# Exploring a minibinder's interface with 8-oxo-dGTP diphosphatase

On the surface of 8-oxo-dGTP diphosphatase from Deinococcus lies a patch of nonpolar side chains, carried on beta strands and bordered by loops, the start of a helix and several positively charged residues. A 69-residue minibinder is modeled over this patch.

Target sequence: MRIVVAGILEREGPGGVRQVLVGARSSPAWAAGLWEFPGGKVEDGETPGEALAREWREELGAEVEAGGEVYRRELDTPVGPFLLVALRVRLLAEEPRPLEHRALAWVAPADLTRLKLLPSNVPIASVLNEEP

Starting binder: DDEEDEEEIEDMRVMLDFMDFLSKKQRKKLLRKILKTLREKFSKEKTDDFKDRFYKFYGYDLEDVLKDQ

Computed backbone of the complex, before any changes:
Amino acid sequence: MRIVVAGILEREGPGGVRQVLVGARSSPAWAAGLWEFPGGKVEDGETPGEALAREWREELGAEVEAGGEVYRRELDTPVGPFLLVALRVRLLAEEPRPLEHRALAWVAPADLTRLKLLPSNVPIASVLNEEP
Amino acid sequence: DDEEDEEEIEDMRVMLDFMDFLSKKQRKKLLRKILKTLREKFSKEKTDDFKDRFYKFYGYDLEDVLKDQ
């Protein structure tokens, strides 16, 4: 089972509007320019939370702590099953910077549909938009 | 059934998001199976639409997987 994690970092924007962090991918060439909730593959010996902390440090230069689960999807594929897990994260130190992404954006959940999200991330945006 | 077709097509698009985590050989296997499924189960119109969207987003002609034996 391959497990992939995505992190949901929230902040309060202007007027008290909730915003979440997304990044536009720079690689690989076939996915460049699509937006995602930053994350990556869980490696052997890691928990999903540990993988998120590692990926966010590497990709964003940010220190985060993983929290509650927002979404999960198991997908059977011709090359084996995948599990996508989206977890909330809390920022501990260092504001996120686009160390590997083309751009970062803080976006209200209602506005996520204006971005070309990775198809796997679209349901995550839907869940976030349905939250009170 | 158009609703079931659209779900199956969307699942195939989701599978593509995981290609970054696959070997070159596994990527080819995945893409070949997707193309085979499109050709066998779906109309030419839906197959062409998938291939056009794939090319627009990924810059790769899905048909080329058939040329790589």
């Amino acid at each position: 089972m391959r497990i992939v994690v995505a992190g949901i970092l929230e902040r309060e924007g202007p007027g008290g509007v909730r915003q979440v962090l997304v990044g536009a991918r720079s690689s690989p060439a076939w996915a460049a320019g699509l937006w995602e909730f930053p994350g990556g593959k869980v490696e052997d010996g890691e928990t999903p939370g540990e993988a998120l902390a590692r990926e966010w440090r590497e990709e964003l230069g940010a220190e985060v702590e993983a929290g509650g689960e927002v979404y999960r999807r198991e997908l059977d594929t011709p090359v084996g099953p995948f599990l996508l897990v989206a977890l909330r994260v809390r920022l501990l130190a260092e504001e996120p910077r686009p160390l590997e992404h083309r751009a970062l954006a803080w976006v209200a959940p209602a506005d996520l549909t204006r971005l070309k999200l990775l198809p796997s991330n679209v349901p995550i945006a839907s869940v976030l938009n349905e939250e009170p | 059934d158009d609703e079931e077709d659209e779900e199956e097509i969307e699942d195939m698009r989701v599978m593509l998001d995981f290609m970054d985590f696959l070997s070159k050989k596994q990527r080819k296997k995945l893409l070949r199976k997707i193309l085979k499924t499109l050709r066998e189960k779906f109309s030419k119109e839906k197959t062409d639409d998938f291939k056009d969207r794939f090319y627009k987003f990924y810059g790769y002609d899905l048909e080329d997987v058939l040329k790589d034996q």

The binder's first helix runs across target L75, F82, P119 and S120. Its second helix meets the target loop holding P78 and V79, and its third lies near target W30 and L34.

Each round makes one change to the parent, meaning the best design so far. All structures and binding effects here are computed, and none has been checked by experiment.

## 1. What does F21E do in the loop after the first helix?

Result: F21E is predicted to destabilize the complex, so the starting design remains the parent.

The phenylalanine rests against target V4, G40 and K41. Glutamate keeps only K41, and elsewhere binder Y58 loses touch with target A31. A negative charge beside a lysine might seem attractive, but no salt bridge appears, and the ring's broad surface probably suits this spot better.

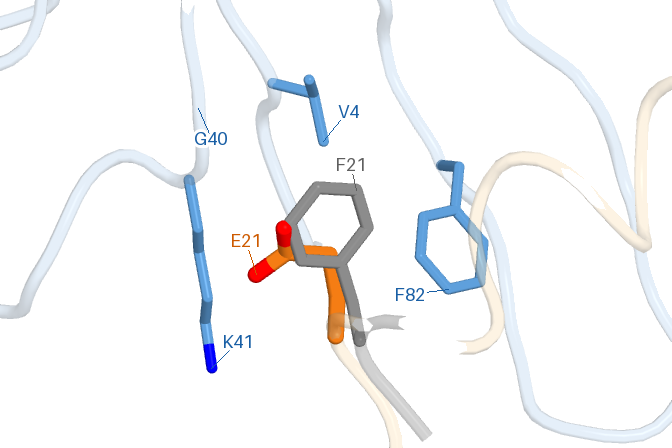
F21E beside target V4, G40, K41 and F82, with the old side chain in gray, the new one in orange and target residues in blue. Here and below, any dashes link polar atoms that lie close in one sampled model; only those that persist from model to model count as bonds in the text.

## 2. How does V14N affect the first helix?

Result: The V14N variant is predicted to bind worse and is set aside.

Valine fits against target L75, P119 and S120. Asparagine adds a hydrogen bond to the S120 backbone but gives up P119. Binder R13, M15 and Y58 also lose contact with target P119, L75 and A31, respectively. The new bond apparently cannot repay the lost nonpolar packing.

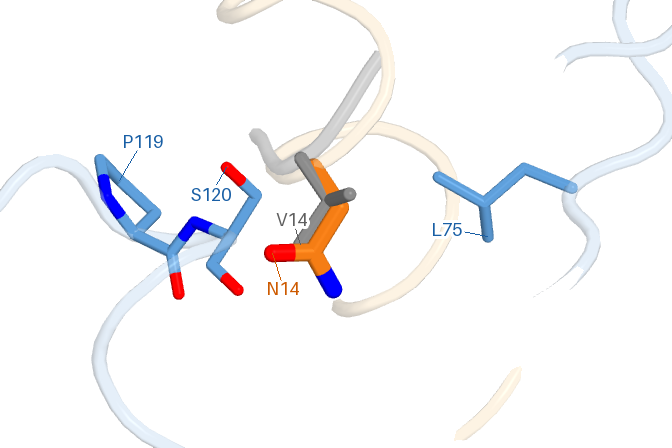
V14N with target L75, P119 and S120.

## 3. What happens with F18K?

Result: F18K is predicted to destabilize the complex severely, and the parent stands.

From the first helix, phenylalanine reaches a hydrophobic cluster formed by target V4, L75 and F82. The lysine variant cannot be placed reliably on the target, so its contacts are unknown. A likely problem is the cost of drawing a charged group out of water onto an oily surface.

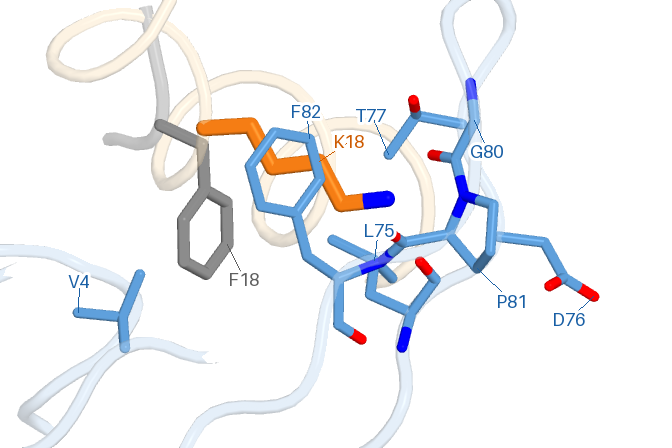
F18K laid onto the parent's pose, near target V4, L75, T77 and F82.

## 4. And F18R at the same position?

Result: This variant is predicted to bind far worse, so F18 stays.

Arginine has a flat end group that can stack on aromatic rings, yet it too yields no dependable binding pose. Taken together, the two variants suggest that target V4, L75 and F82 need a nonpolar partner, although they do not show that it must be aromatic.

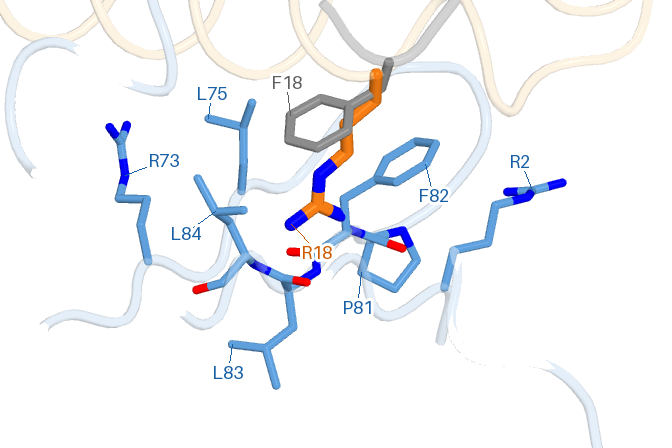
F18R laid onto the parent's pose, near target R2, R73, L75, F82 and L84.

## 5. What comes of enlarging a loop residue with L22W?

Result: The prediction for L22W is a much less stable complex, and the change is dropped.

Leucine, just ahead of the binder's second helix, nestles among target R2, V79 and F82. Tryptophan is also hydrophobic, but larger and more rigid. It may not fit, though the variant's placement is too uncertain to identify a clash.

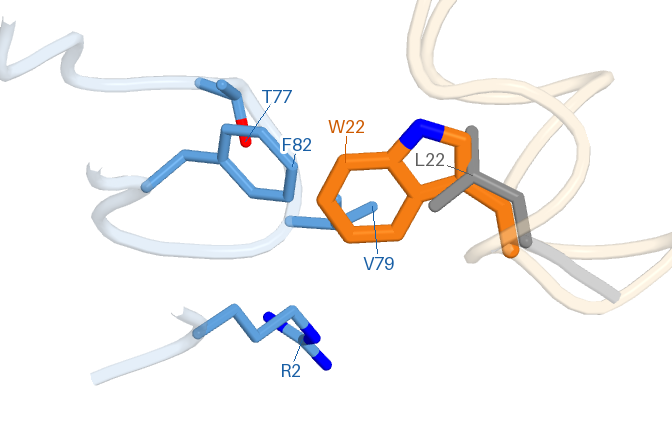
L22W with target R2, T77, V79 and F82.

## 6. How does D11Y compare with the parent?

Result: D11Y is predicted to bind about as well and is not carried forward.

This first-helix aspartate forms a salt bridge with target R73 and touches L75. Tyrosine keeps L75 and hydrogen-bonds to the backbone of target D76, while binder E10 takes over the bridge to R73. Binder Q26 gains contact with target V79, but binder M15, F21 and F57 shed some packing. The gains and losses seem to cancel.

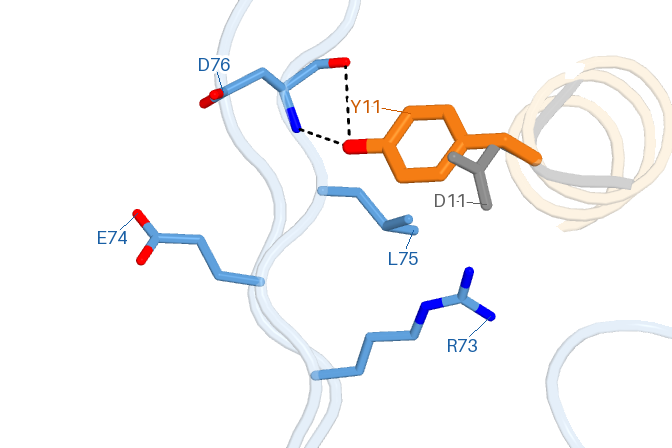
D11Y alongside target R73, E74, L75 and D76.

## 7. What does Q26E do in the second helix?

Result: Q26E is predicted to stabilize the complex, and the variant becomes the parent.

Glutamine only grazes target R2 and V79. Glutamate has nearly the same shape, but its negative charge allows a salt bridge with R2. That pairing probably accounts for the gain, outweighing a lost contact between binder D20 and target P28.

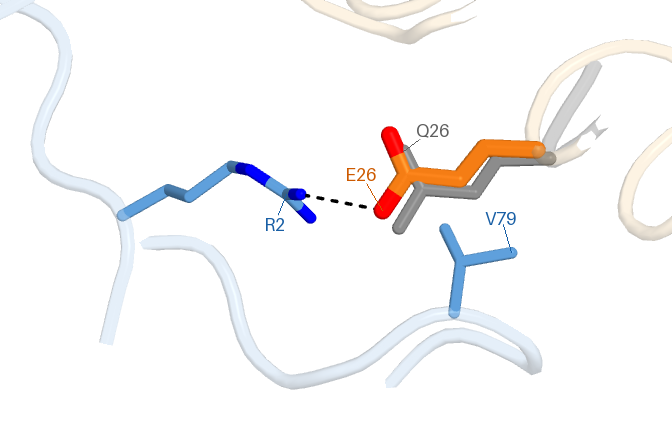
Q26E with target R2 and V79.

## 8. How does Y58R fare in the third helix?

Result: With Y58R, the design is predicted to bind far better. The new parent carries both Q26E and Y58R.

Tyrosine lies against target W30, A31 and L34. Arginine keeps W30 and L34 and adds a hydrogen bond to the W30 backbone. Its long stem and polar tip plausibly let it pack and bond at once.

Other adjustments may contribute. The backbone of binder F57 now hydrogen-bonds to target K116 and binder D20 regains target P28, although binder M15 lets go of target P78.

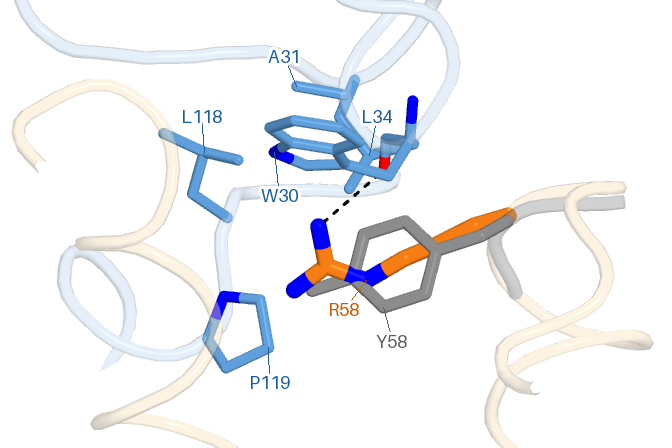
Y58R among target W30, A31, L34, L118 and P119.

## 9. What follows from L30F?

Result: L30F is predicted to destabilize the complex greatly, so leucine is retained.

In the parent, this second-helix leucine leans on target P78 and V79. The variant binds in a different pose, with phenylalanine against target W30, L34 and P119. The ring may be too bulky for the original site, and its new contacts come at the price of rearranging the interface.

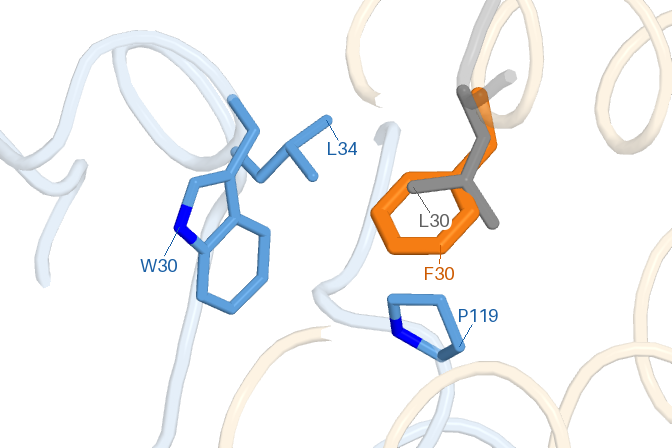
L30F with target W30, L34 and P119, the parent laid onto the variant's pose.

## 10. What does adding a hydroxyl with F21Y do?

Result: Predicted binding is essentially unchanged by F21Y, and the parent keeps phenylalanine.

Tyrosine covers the same target residues, V4, G40 and K41. Set beside the glutamate of round 1, this suggests that the aromatic ring is what matters at this loop position, with the hydroxyl simply tolerated.

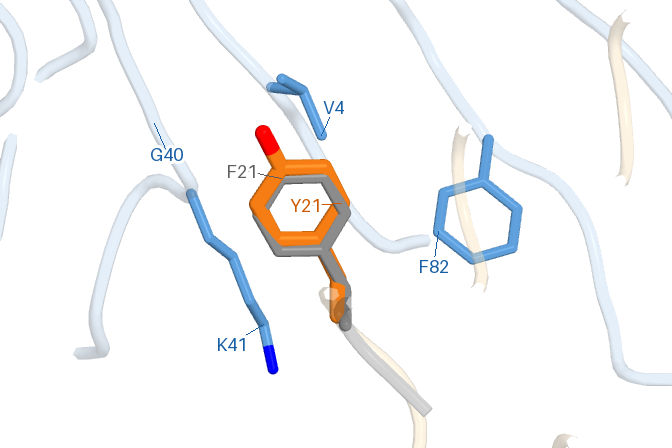
F21Y beside target V4, G40, K41 and F82.

## 11. How does the first helix respond to L16H?

Result: The L16H variant is predicted to bind much worse and is discarded.

Leucine scarcely reaches target W30, whereas histidine sits against it. At the same time, binder M19, R27 and F54 all lose their contact with that tryptophan. Binder R13 and E26 pick up target P119 and V79, respectively, and binder K29 hydrogen-bonds to the backbone of target P78. These additions apparently cannot make up for disrupting the packing around W30.

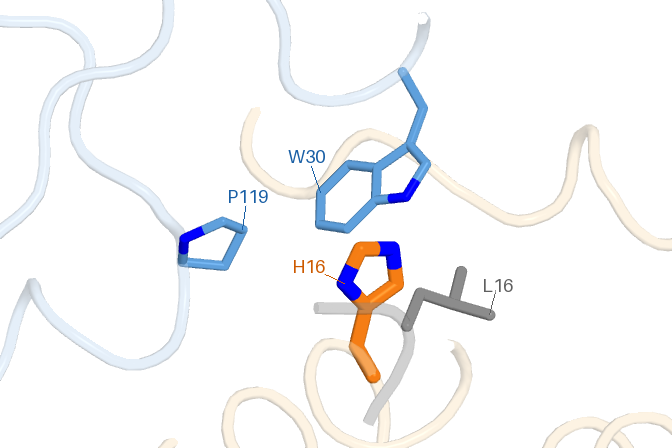
L16H with target W30 and P119.

## 12. What is the effect of M15Q?

Result: M15Q leaves the predicted stability about where it was, and the parent stands.

This first-helix methionine touches target L75 and T77. The more polar glutamine keeps only T77, and binder D11 also slips off L75. Those particular contacts seem to contribute little, perhaps because binder V14 and F18 still cover L75.

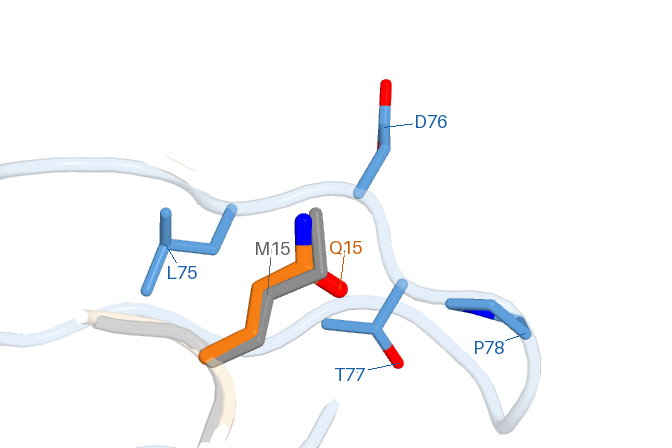
M15Q alongside target L75, D76, T77 and P78.

## 13. What happens when K29E reverses a charge?

Result: The K29E variant is predicted to bind much like the parent, which is kept.

Both lysine and glutamate rest against target V79 from the second helix. Valine is uncharged, so the contact probably relies on the carbon stem that either side chain supplies.

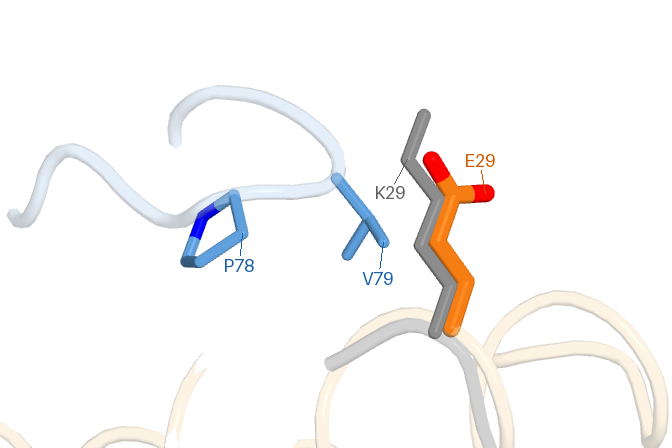
K29E with target P78 and V79.

## 14. What does E26F do?

Result: E26F is predicted to destabilize the complex, so glutamate stays.

Phenylalanine cannot form the salt bridge from the second helix to target R2. The binder adopts another pose, with the ring against target L34 and K116. Since glutamate outperforms both glutamine and phenylalanine in these models, its charge is the likely advantage.

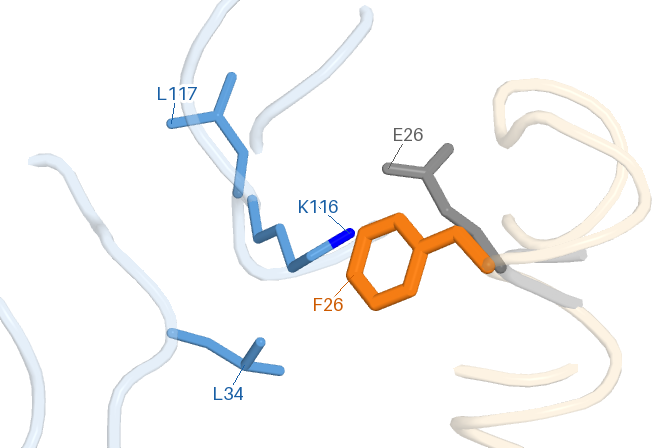
E26F with target L34, K116 and L117, the parent laid onto the variant's pose.

## 15. How does E7K affect binding?

Result: No appreciable shift in binding is predicted for E7K, and it is not adopted.

The position lies early in the first helix, where neither glutamate nor lysine makes lasting contact with the target. The reversal presumably has little at the interface to disturb.

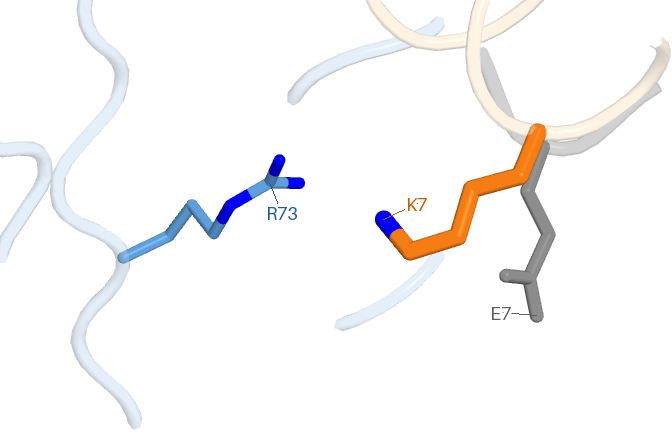
E7K shown with target R73.

## 16. What about D20K, just after the first helix?

Result: The D20K complex is predicted to be about as stable as before, and the parent is unchanged.

Aspartate forms a salt bridge with target R25 and touches P28. Lysine lies against both, bringing its positive charge close to the arginine. Trading attraction for repulsion would normally carry a cost, and the contacts do not clearly explain why none appears.

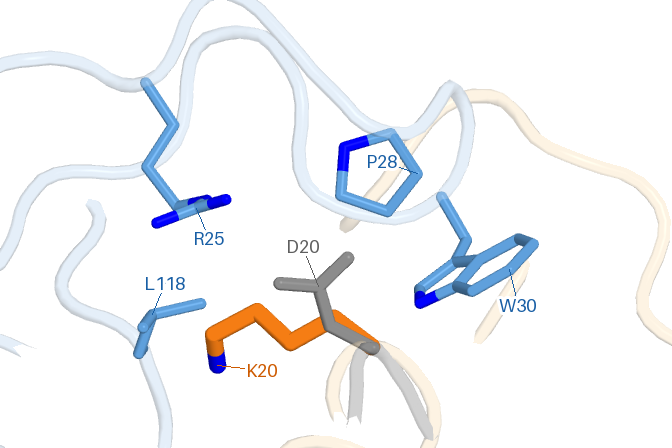
D20K among target R25, P28, W30 and L118.

## 17. What does F57D do in the third helix?

Result: F57D is predicted to bind about equally well and is not carried forward.

Phenylalanine touches target L34, K116 and P119, and its backbone hydrogen-bonds to K116. Aspartate merely brushes L34 and K116. Binder R13 gains target P119, while binder D17 loses it and binder F18 loses target L75. So much lost contact leaves the neutral outcome unexplained.

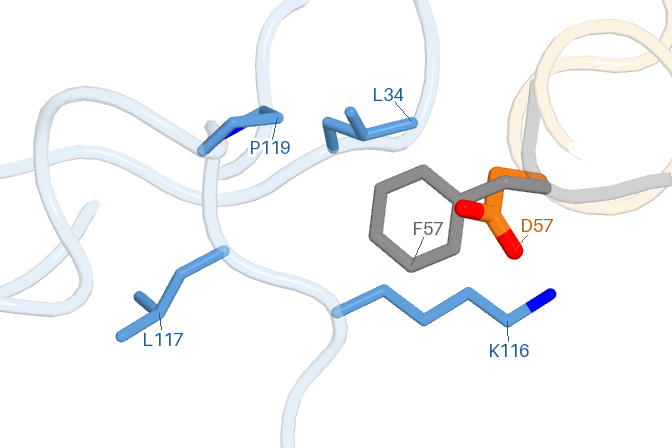
F57D with target L34, K116, L117 and P119.

## What this target wants from a binder

The best design combines Q26E and Y58R and is predicted to bind far better than the starting one.

Final binder: DDEEDEEEIEDMRVMLDFMDFLSKKERKKLLRKILKTLREKFSKEKTDDFKDRFYKFRGYDLEDVLKDQ

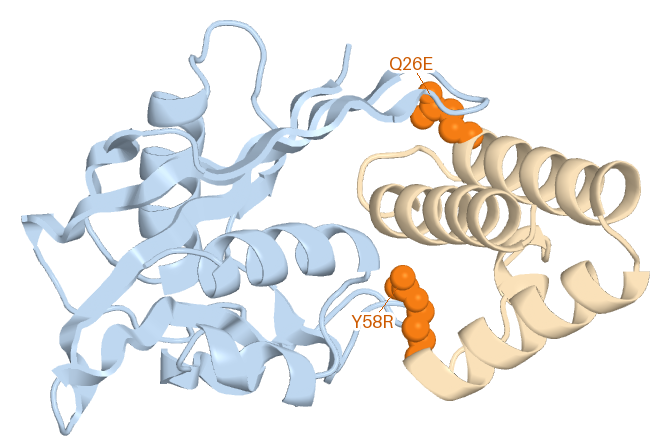
The whole final complex, with the target in pale blue, the binder in pale orange and the side chains changed by Q26E and Y58R as orange spheres.

The predictions favor a nonpolar center. That means binder V14 against target L75 and P119, binder F18 against target V4, L75 and F82, and phenylalanine or tyrosine at binder position 21. Leucine suits binder positions 22 and 30, beside the target's V79 loop.

Around that center, they favor well-placed polar groups: glutamate at position 26 to pair with target R2, and arginine at 58 to lie against target W30 and bond to its backbone. Binder D17 hydrogen-bonds to target S120 in both the starting and final designs, but no round tests its importance. Binder positions 7, 11, 15, 20, 29 and 57 each tolerate the one replacement tried.

The changes to avoid in the binder, by these predictions, are a positive charge at 18, glutamate at 21, asparagine at 14, bulky aromatic rings at 22, 26 or 30, and histidine at 16, which appears to unsettle the side chains gathered around target W30.